The target is a GIY-YIG domain-containing protein from Gammaproteobacteria.

Target sequence: MGTLLDLASPSLTAMTPEQQLQAALSKYSCQHIMYPPFLERRKTLPDLNWKSVPFSAESRSNVPRFRGVYAFAVALSDSKLPTNSHILYVGKAGDISSENTLWRRYYDYIVTERKNDRPRIHEMLRQWQGHLVYHYAIIDDSMGTAEIERTLLDILVPPYNRGDFSPELASLLKGANIL

Starting minibinder sequence: MTVDQLERRSYALFFELEELVEANGGSGKAAVKALKRRFIAIHLSKLSDAEKARLLRELIADQIALIEELRAQQ

Predicted starting complex, target first:
Amino acid sequence: MGTLLDLASPSLTAMTPEQQLQAALSKYSCQHIMYPPFLERRKTLPDLNWKSVPFSAESRSNVPRFRGVYAFAVALSDSKLPTNSHILYVGKAGDISSENTLWRRYYDYIVTERKNDRPRIHEMLRQWQGHLVYHYAIIDDSMGTAEIERTLLDILVPPYNRGDFSPELASLLKGANIL
Amino acid sequence: MTVDQLERRSYALFFELEELVEANGGSGKAAVKALKRRFIAIHLSKLSDAEKARLLRELIADQIALIEELRAQQ
């Protein structure tokens, strides 16, 4: 507790190391729902062949020009930590009625990282810059990407997805104070 | 070459094929679509890595042949 003079211009003083750490931790704290009944829904997914690249402009040449589903994650995959992937956001590229591709959709995120055209996604891309892995799975033309995306959302309930949930799930999540 | 390396090579060849199809006014679009369906079938199969690699090398050979055919039409 400081004097009134210490509080006179708080915006002009540097934060203490403790305040800096608290601000940083609050920005990097995400709620990951690990609820077994949601996880059981994975039994309805087809087998998917997941691949990954570091999220960067240079990685785009390794992203296929095919329809599919994708996920942004902070992934732990070195020999010093247990392998894990913290899924932040799930999306899709293309559908039966859409010729969009993982490669084209990937570019939208390169743009969003630079521009605040989607504030929550921009925040994710900026906050985790340099730490994001882009997971993707090509979806066969005979299957709907929207249905697979919805199932992934029902399973994972990622912290950066907000308006992408089915109306039933969104209502339940809102009622449970998650949204 | 690993399955991942062969798949990445196939991506680069599809990029070139798509550019050639566009440059030739759409000629070859159906052939490229057929090659993409073969890629997806291999990619999503439960075949061993050795068998996937074999099929991908055959696909890559066919991609290269189509590239040469489309370049000859320019």

Nothing here is measured in a lab: every structure and outcome is a computational prediction.

Problem 1. Binder Asp4, in helix 1, forms a salt bridge with target Lys51, and binder Lys46, in a loop, forms one with target Asp47. What does D4W/K46H do?

Solution. It underperforms the starting design in silico by a wide margin, with no reliable placement on the target. Tryptophan is uncharged and histidine mostly so, which probably costs both salt bridges. The starting design remains the parent sequence, the best so far, on which each step builds.

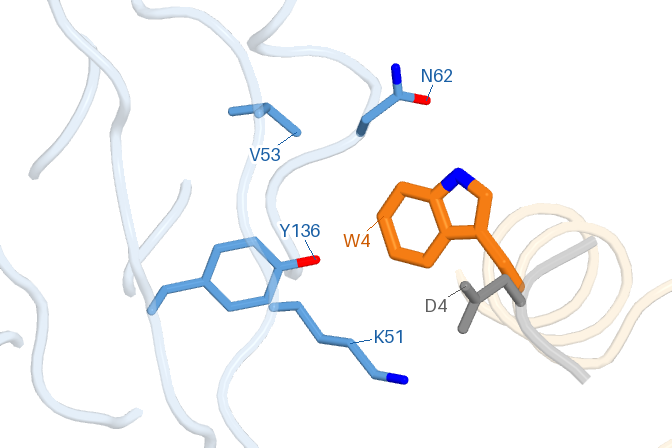
D4W beside target Lys51, Val53, Asn62 and Tyr136, with the old side chain gray, the new one orange and target residues blue. These views use one predicted model apiece and draw its polar contacts as dashes; a bond that most other predictions lack is treated as absent in the text.

Problem 2. Binder Arg8, in helix 1, only grazes target Asn62, while binder Lys29, in helix 2, has no lasting target contact. How does R8Y/K29R fare?

Solution. The pair plainly outperforms the parent sequence in silico, and both substitutions are carried forward. Tyr8 lies against target Lys51 and Asn62, and binder Tyr11 gains a hydrogen bond to target Tyr136. A neutral ring plausibly suits the lysine's neighborhood better than another positive charge. Arg29 still makes no consistent contact, though its contribution cannot be separated out.

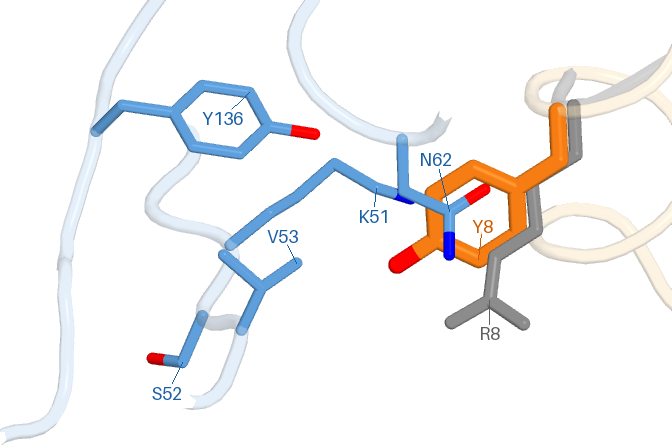
R8Y with target Lys51, Ser52, Val53, Asn62 and Tyr136.

Problem 3. Binder Tyr11, in helix 1, touches target Asn62, Val63 and Pro64 and hydrogen-bonds to target Tyr136. Binder Asp4 pairs with target Lys51. What follows from D4W/Y11R?

Solution. In silico, the variant falls far below the parent sequence, which stands. Its position on the target is uncertain. Removing an acid and adding a base near target Lys51 may be unfavorable, as may losing a ring that fits against proline.

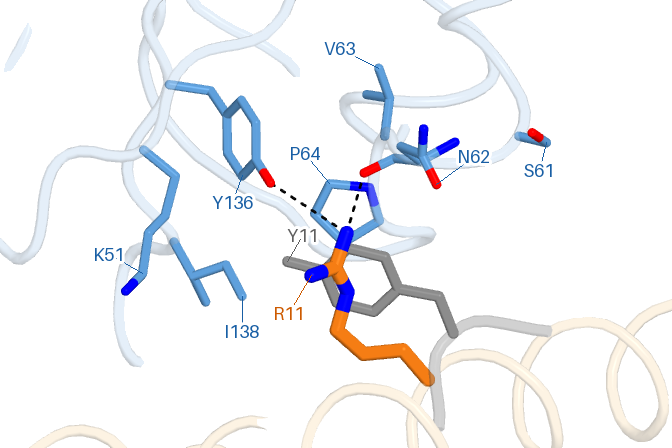
Y11R among target Lys51, Ser61, Asn62, Val63, Pro64, Tyr136 and Ile138.

Problem 4. Binder Glu18, in helix 1, rests against Arg65 of a target loop and forms a salt bridge with it. Binder Tyr11 meets the target at Asn62 through Pro64 and at Tyr136. How does Y11L/E18W compare?

Solution. It underperforms heavily in silico and is dropped. No dependable complex emerges. Leucine lacks tyrosine's hydroxyl and tryptophan lacks glutamate's charge, so either lost polar interaction could be responsible.

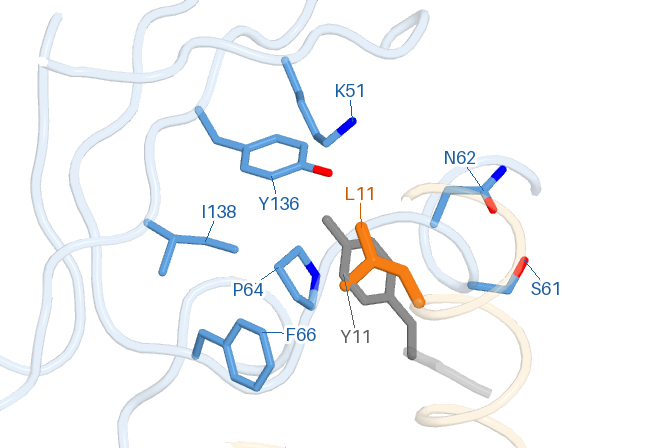
Y11L with target Lys51, Ser61, Asn62, Pro64, Phe66, Tyr136 and Ile138.

Problem 5. Binder Glu7, in helix 1, is a second acidic partner for Lys51, on a target strand. Binder Lys46 pairs with target Asp47. What is the effect of E7Q/K46I?

Solution. The result is a large underperformance in silico, without a trustworthy binding arrangement, so the parent sequence stays. Glutamine keeps glutamate's shape but not its charge, and isoleucine cannot pair with an acid. As in step 1, two salt bridges are removed together, suggesting that at least one matters.

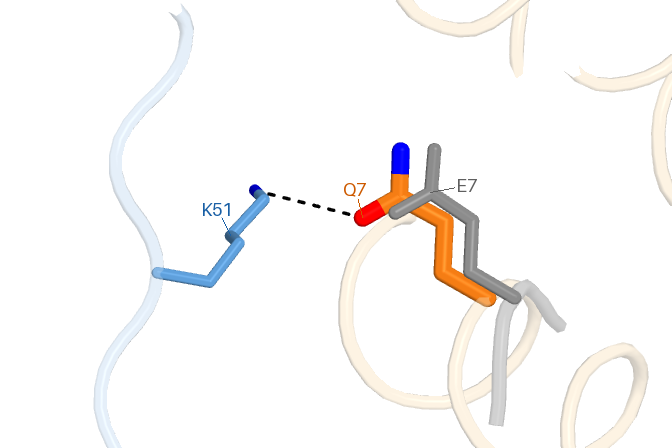
E7Q next to target Lys51.

Problem 6. Binder His43, in helix 2, contacts target Asn49 and Ile138 and has a backbone hydrogen bond to that asparagine. Binder Glu19, in helix 1, has no regular partner on the target. What does E19Q/H43V yield?

Solution. This step sharply underperforms in silico and is discarded. Val43 keeps the backbone bond and the contact with target Asn49 but misses target Ile138, while Gln19 still finds no partner. Valine may be too short to span the site, and it also favors helices poorly. The charge lost at binder position 19 could contribute too.

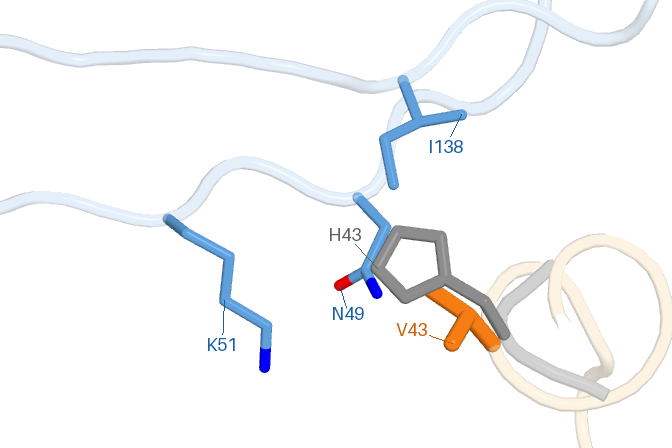
H43V with target Asn49, Lys51 and Ile138.

Problem 7. Binder Tyr11 covers target Asn62 through Pro64 and bonds to target Tyr136, while binder His43 spans target Asn49 and Ile138. What happens with Y11K/H43L?

Solution. The parent sequence is retained, as the variant greatly underperforms it in silico. Lys11 still reaches target Pro64 and Tyr136 but loses Asn62 and Val63, and Leu43 merely brushes target Asn49.

Other contacts shift as well. Binder Asp4, Tyr8 and Leu44 lose target Lys51, Asn62 and Asp140, respectively. Binder Ile40 gains target Ile138, and binder Lys33 pairs with target Glu99 but approaches the like-charged target Arg67. The two original rings may help hold the helices in register.

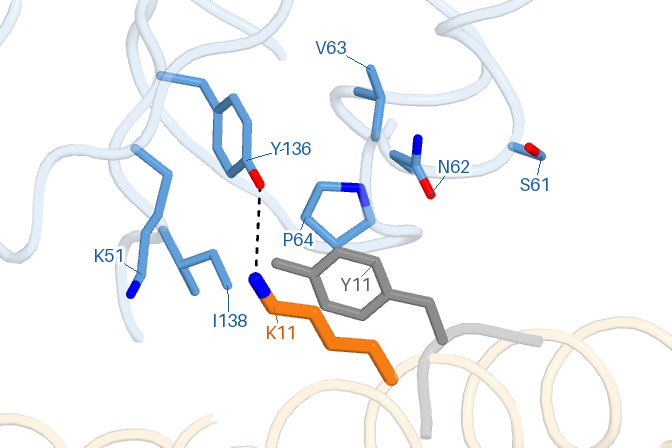
Y11K among target Lys51, Ser61, Asn62, Val63, Pro64, Tyr136 and Ile138.

Problem 8. In helix 1, binder Tyr8 lies on target Lys51 and Asn62, and binder Phe14 on Phe66 of a target loop. How does Y8M/F14V perform?

Solution. It underperforms severely in silico, has no well-defined docking position and is set aside. Flexible methionine and small valine probably fail to reproduce the broad, flat surfaces of the two rings.

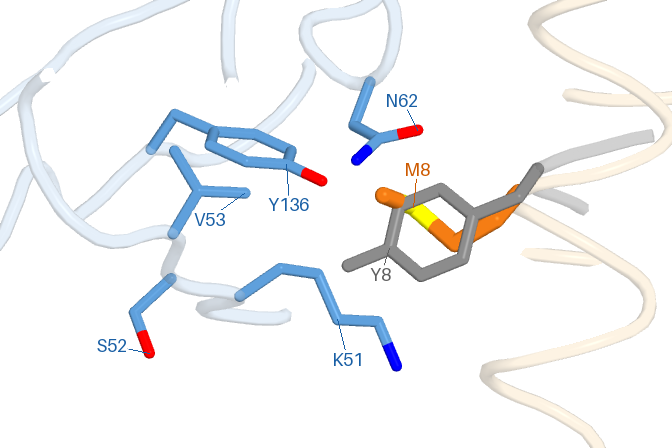
Y8M with target Lys51, Ser52, Val53, Asn62 and Tyr136.

Problem 9. Binder Tyr8 contacts target Lys51 and Asn62, and binder Glu18 pairs with target Arg65. What comes of Y8F/E18R?

Solution. Far underperforming in silico, this variant is not kept, and its placement is unresolved. Arg18 would bring a positive charge up to the target's arginine. That repulsion is a likely cause, although the missing hydroxyl at binder position 8 may also count.

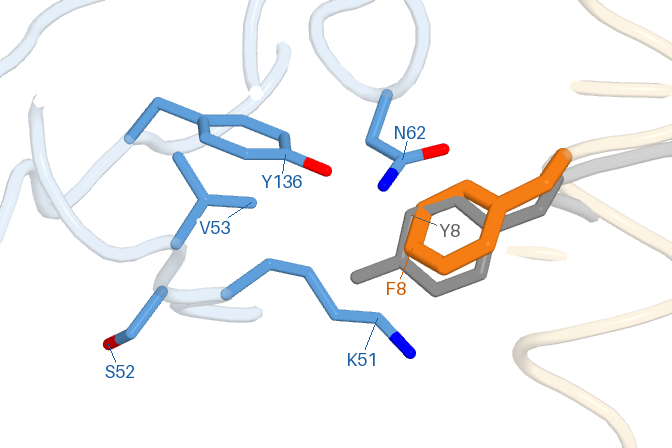
Y8F near target Lys51, Ser52, Val53, Asn62 and Tyr136.

Problem 10. The same binder residues, Tyr8 on target Lys51 and Asn62 and Glu18 on target Arg65, now change through Y8F/E18Q. What is the outcome?

Solution. The design again underperforms by far in silico, lacks a credible bound position and is dropped. Glutamine is neutral, so repulsion alone cannot explain both this step and the previous one. Losing the salt bridge, the tyrosine hydroxyl or both would fit the two results.

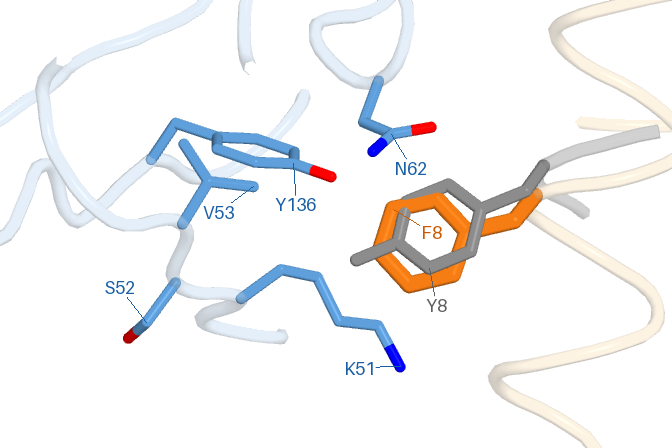
Y8F shown against target Lys51, Ser52, Val53, Asn62 and Tyr136.

Problem 11. Binder Phe15, in helix 1, sits against target Arg65 and Trp103, and binder Glu7 pairs with target Lys51. How does E7K/F15W fare?

Solution. A steep underperformance in silico leaves the parent sequence in place. The complex cannot be modelled with confidence. Lys7 would replace attraction to the target's lysine with repulsion, and the bulkier Trp15 may crowd its neighbors.

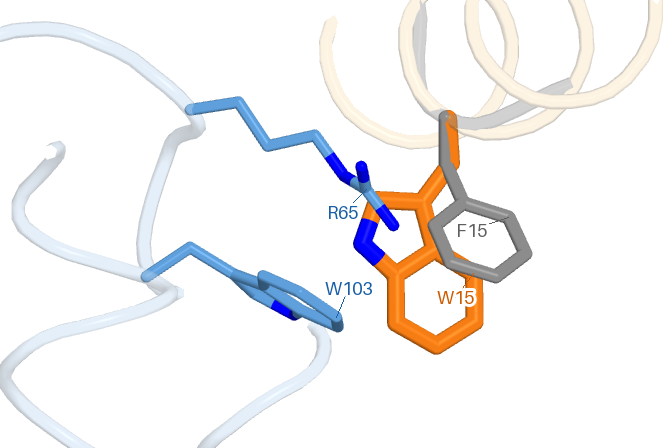
F15W, laid onto the earlier design's pose, with target Arg65 and Trp103.

Problem 12. Binder Tyr11 contacts target Asn62 through Pro64 and Tyr136, and binder Glu18 engages target Arg65. What does Y11Q/E18L do?

Solution. It underperforms markedly in silico and is rejected, with no settled arrangement to inspect. Glutamine can hydrogen-bond but has no ring, while leucine can touch arginine's hydrocarbon stem but cannot balance its charge. Each seems to offer only part of what the original residue provides.

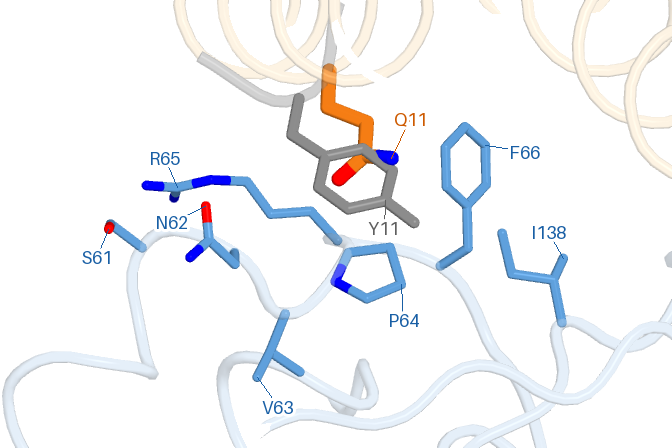
Y11Q with target Ser61, Asn62, Val63, Pro64, Arg65, Phe66 and Ile138.

Problem 13. Binder Ile40, in helix 2, touches target Phe66 and Asp140. Binder Glu18 forms its salt bridge with target Arg65. How does E18K/I40L compare?

Solution. The pair underperforms in silico by a large amount and is not adopted. Lys18 still lies against target Arg65, now placing like charges together. Leu40 keeps target Phe66 but loses Asp140. Both the charge reversal and the altered branching are plausible costs.

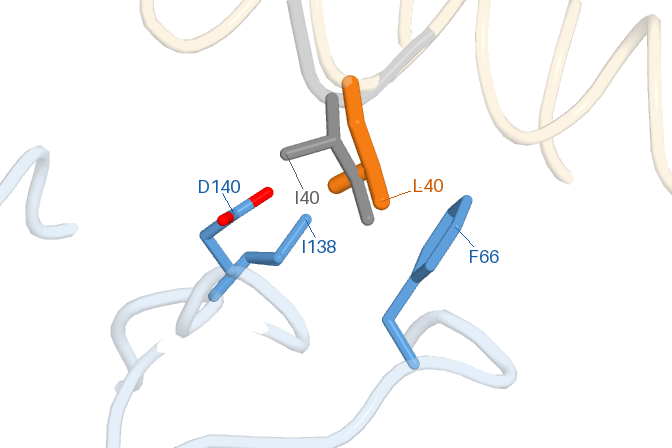
I40L with target Phe66, Ile138 and Asp140.

Problem 14. Binder Leu17 and Glu19 both sit in helix 1, and neither has a persistent contact with the target. What is the effect of L17A/E19D?

Solution. In silico it greatly outperforms the parent sequence and takes its place. Asp19 forms a salt bridge with target Arg65, and binder Phe15 gains contact with target Pro64. A second acid beside the arginine may steady this end of the helix. Ala17 stays off the target but could alter the binder's internal packing, so neither substitution earns sole credit.

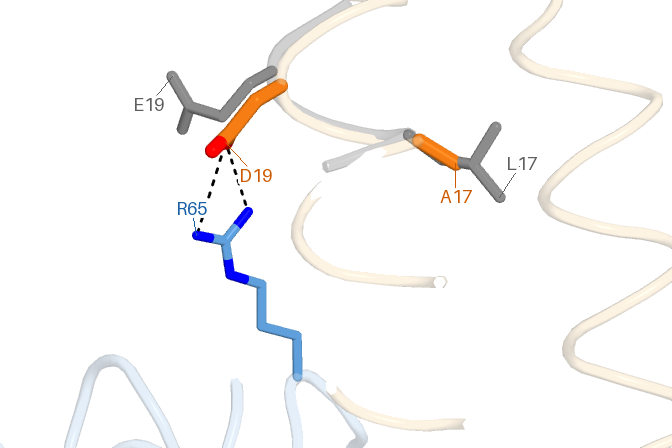
E19D and L17A with target Arg65.

Problem 15. Binder Tyr8 rests on target Lys51 and Asn62, and binder Ile40 on target Phe66 and Asp140. What follows from Y8R/I40L?

Solution. The variant strongly underperforms in silico, so the step 14 design stands. Arg8 touches target Asn62 but not Lys51. Leu40 keeps target Phe66 and trades Asp140 for Ile138, and binder His43 loses a hydrogen bond to target Asn49. Restoring arginine probably undoes the gain of step 2, while leucine misses the target's aspartate just as in step 13.

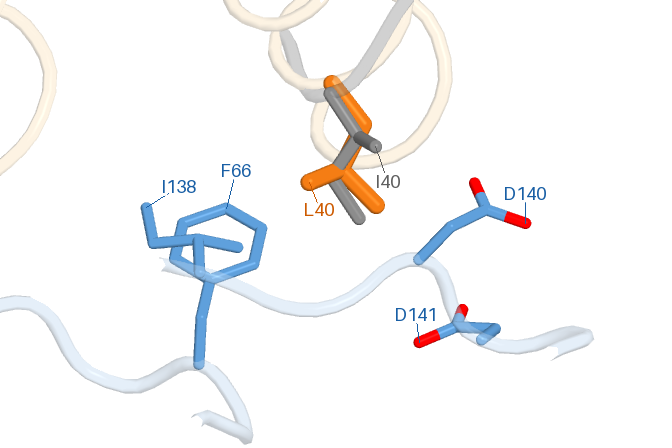
I40L beside target Phe66, Ile138, Asp140 and Asp141.

Problem 16. Binder Tyr11 now touches target Asn62 and Pro64 and hydrogen-bonds to target Tyr136. Binder Asp19 pairs with target Arg65. How does Y11W/D19E perform?

Solution. It underperforms substantially in silico and is discarded. Trp11 contacts target Lys51, Pro64, Tyr136 and Ile138, but loses Asn62 and the hydrogen bond. Binder Tyr8 loses target Lys51, and binder Phe15 loses target Pro64. Glu19 keeps the salt bridge, so suspicion falls mainly on the larger ring disturbing its neighbors, though this is not isolated.

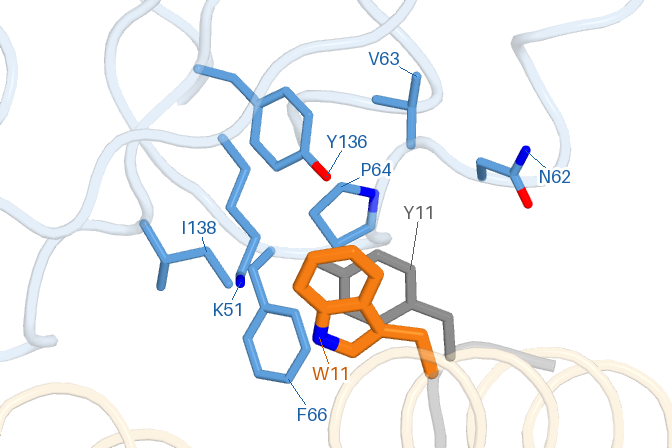
Y11W with target Lys51, Asn62, Val63, Pro64, Phe66, Tyr136 and Ile138.

Problem 17. Binder Tyr8 lies against target Lys51 and Asn62, while binder Glu18 shares target Arg65 with binder Asp19. What does Y8W/E18L yield?

Solution. Underperforming drastically in silico, it gives no convincing complex and is dropped. Tryptophan may be too bulky here, or binder Asp19 may be unable to make up for the missing glutamate.

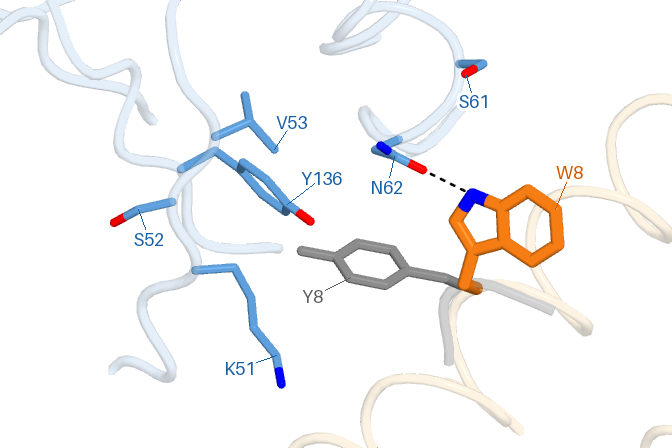
Y8W with target Lys51, Ser52, Val53, Ser61, Asn62 and Tyr136.

Problem 18. Binder Glu7 forms a salt bridge with target Lys51, and binder Lys52, in helix 3, only skims target Asn49. What happens with E7W/K52S?

Solution. The parent sequence holds, since this variant underperforms it by far in silico and cannot be placed reliably. Losing the acid is the likelier cause, consistent with the glutamine and lysine variants at binder position 7, though each came with a second substitution.

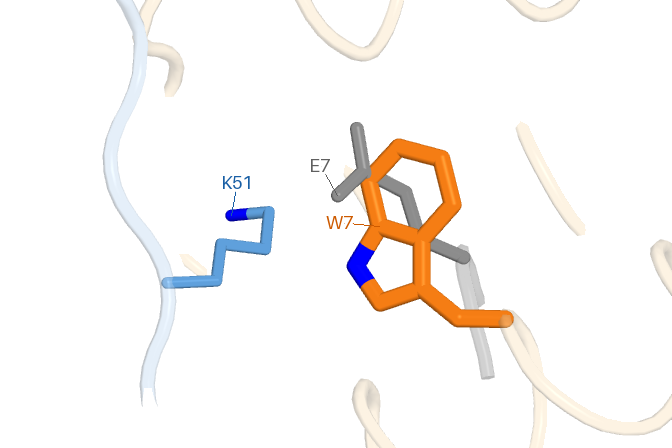
E7W beside target Lys51.

The best design overall comes from step 14 and carries R8Y/L17A/E19D/K29R. It far outperforms the starting design in silico, and its interface is predicted with confidence.

Final sequence: MTVDQLEYRSYALFFEAEDLVEANGGSGRAAVKALKRRFIAIHLSKLSDAEKARLLRELIADQIALIEELRAQQ

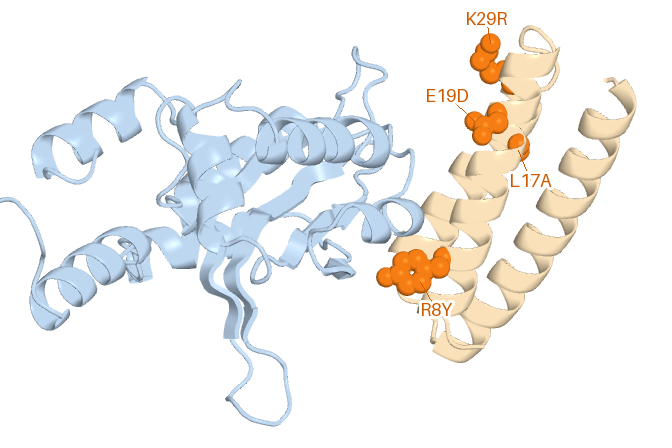
The whole final complex, with the target pale blue, the binder pale orange and side chains that differ from the start as orange spheres.

The predictions favor a binder whose first helix offers acids to two positive target residues: Asp4 and Glu7 for target Lys51, and Glu18 and Asp19 for target Arg65. Between these acids they favor aromatic side chains of the appropriate size. Binder Tyr8 covers target Lys51 and Asn62, and binder Tyr11 meets target Asn62 and Pro64 while hydrogen-bonding to target Tyr136. Binder Phe14 lies on target Phe66, and binder Phe15 on target Ser61, Pro64, Arg65 and Trp103.

From helix 2, binder Lys36, Phe39 and Ile40 gather around target Phe66, with the lysine also bonding to the backbone of target Arg65 and the isoleucine reaching target Asp140. Binder His43 supplies a polar ring for target Asn49 and Ile138, and the loop's Lys46 supplies a positive charge for target Asp47.

Because substitutions come in pairs, preferences at single positions remain inferences. Within that limit, the predictions argue against neutralizing or reversing the paired charges, replacing the contacting rings with aliphatic side chains, enlarging them to tryptophan, or assuming that phenylalanine can stand in for Tyr8 or leucine for Ile40 on the binder.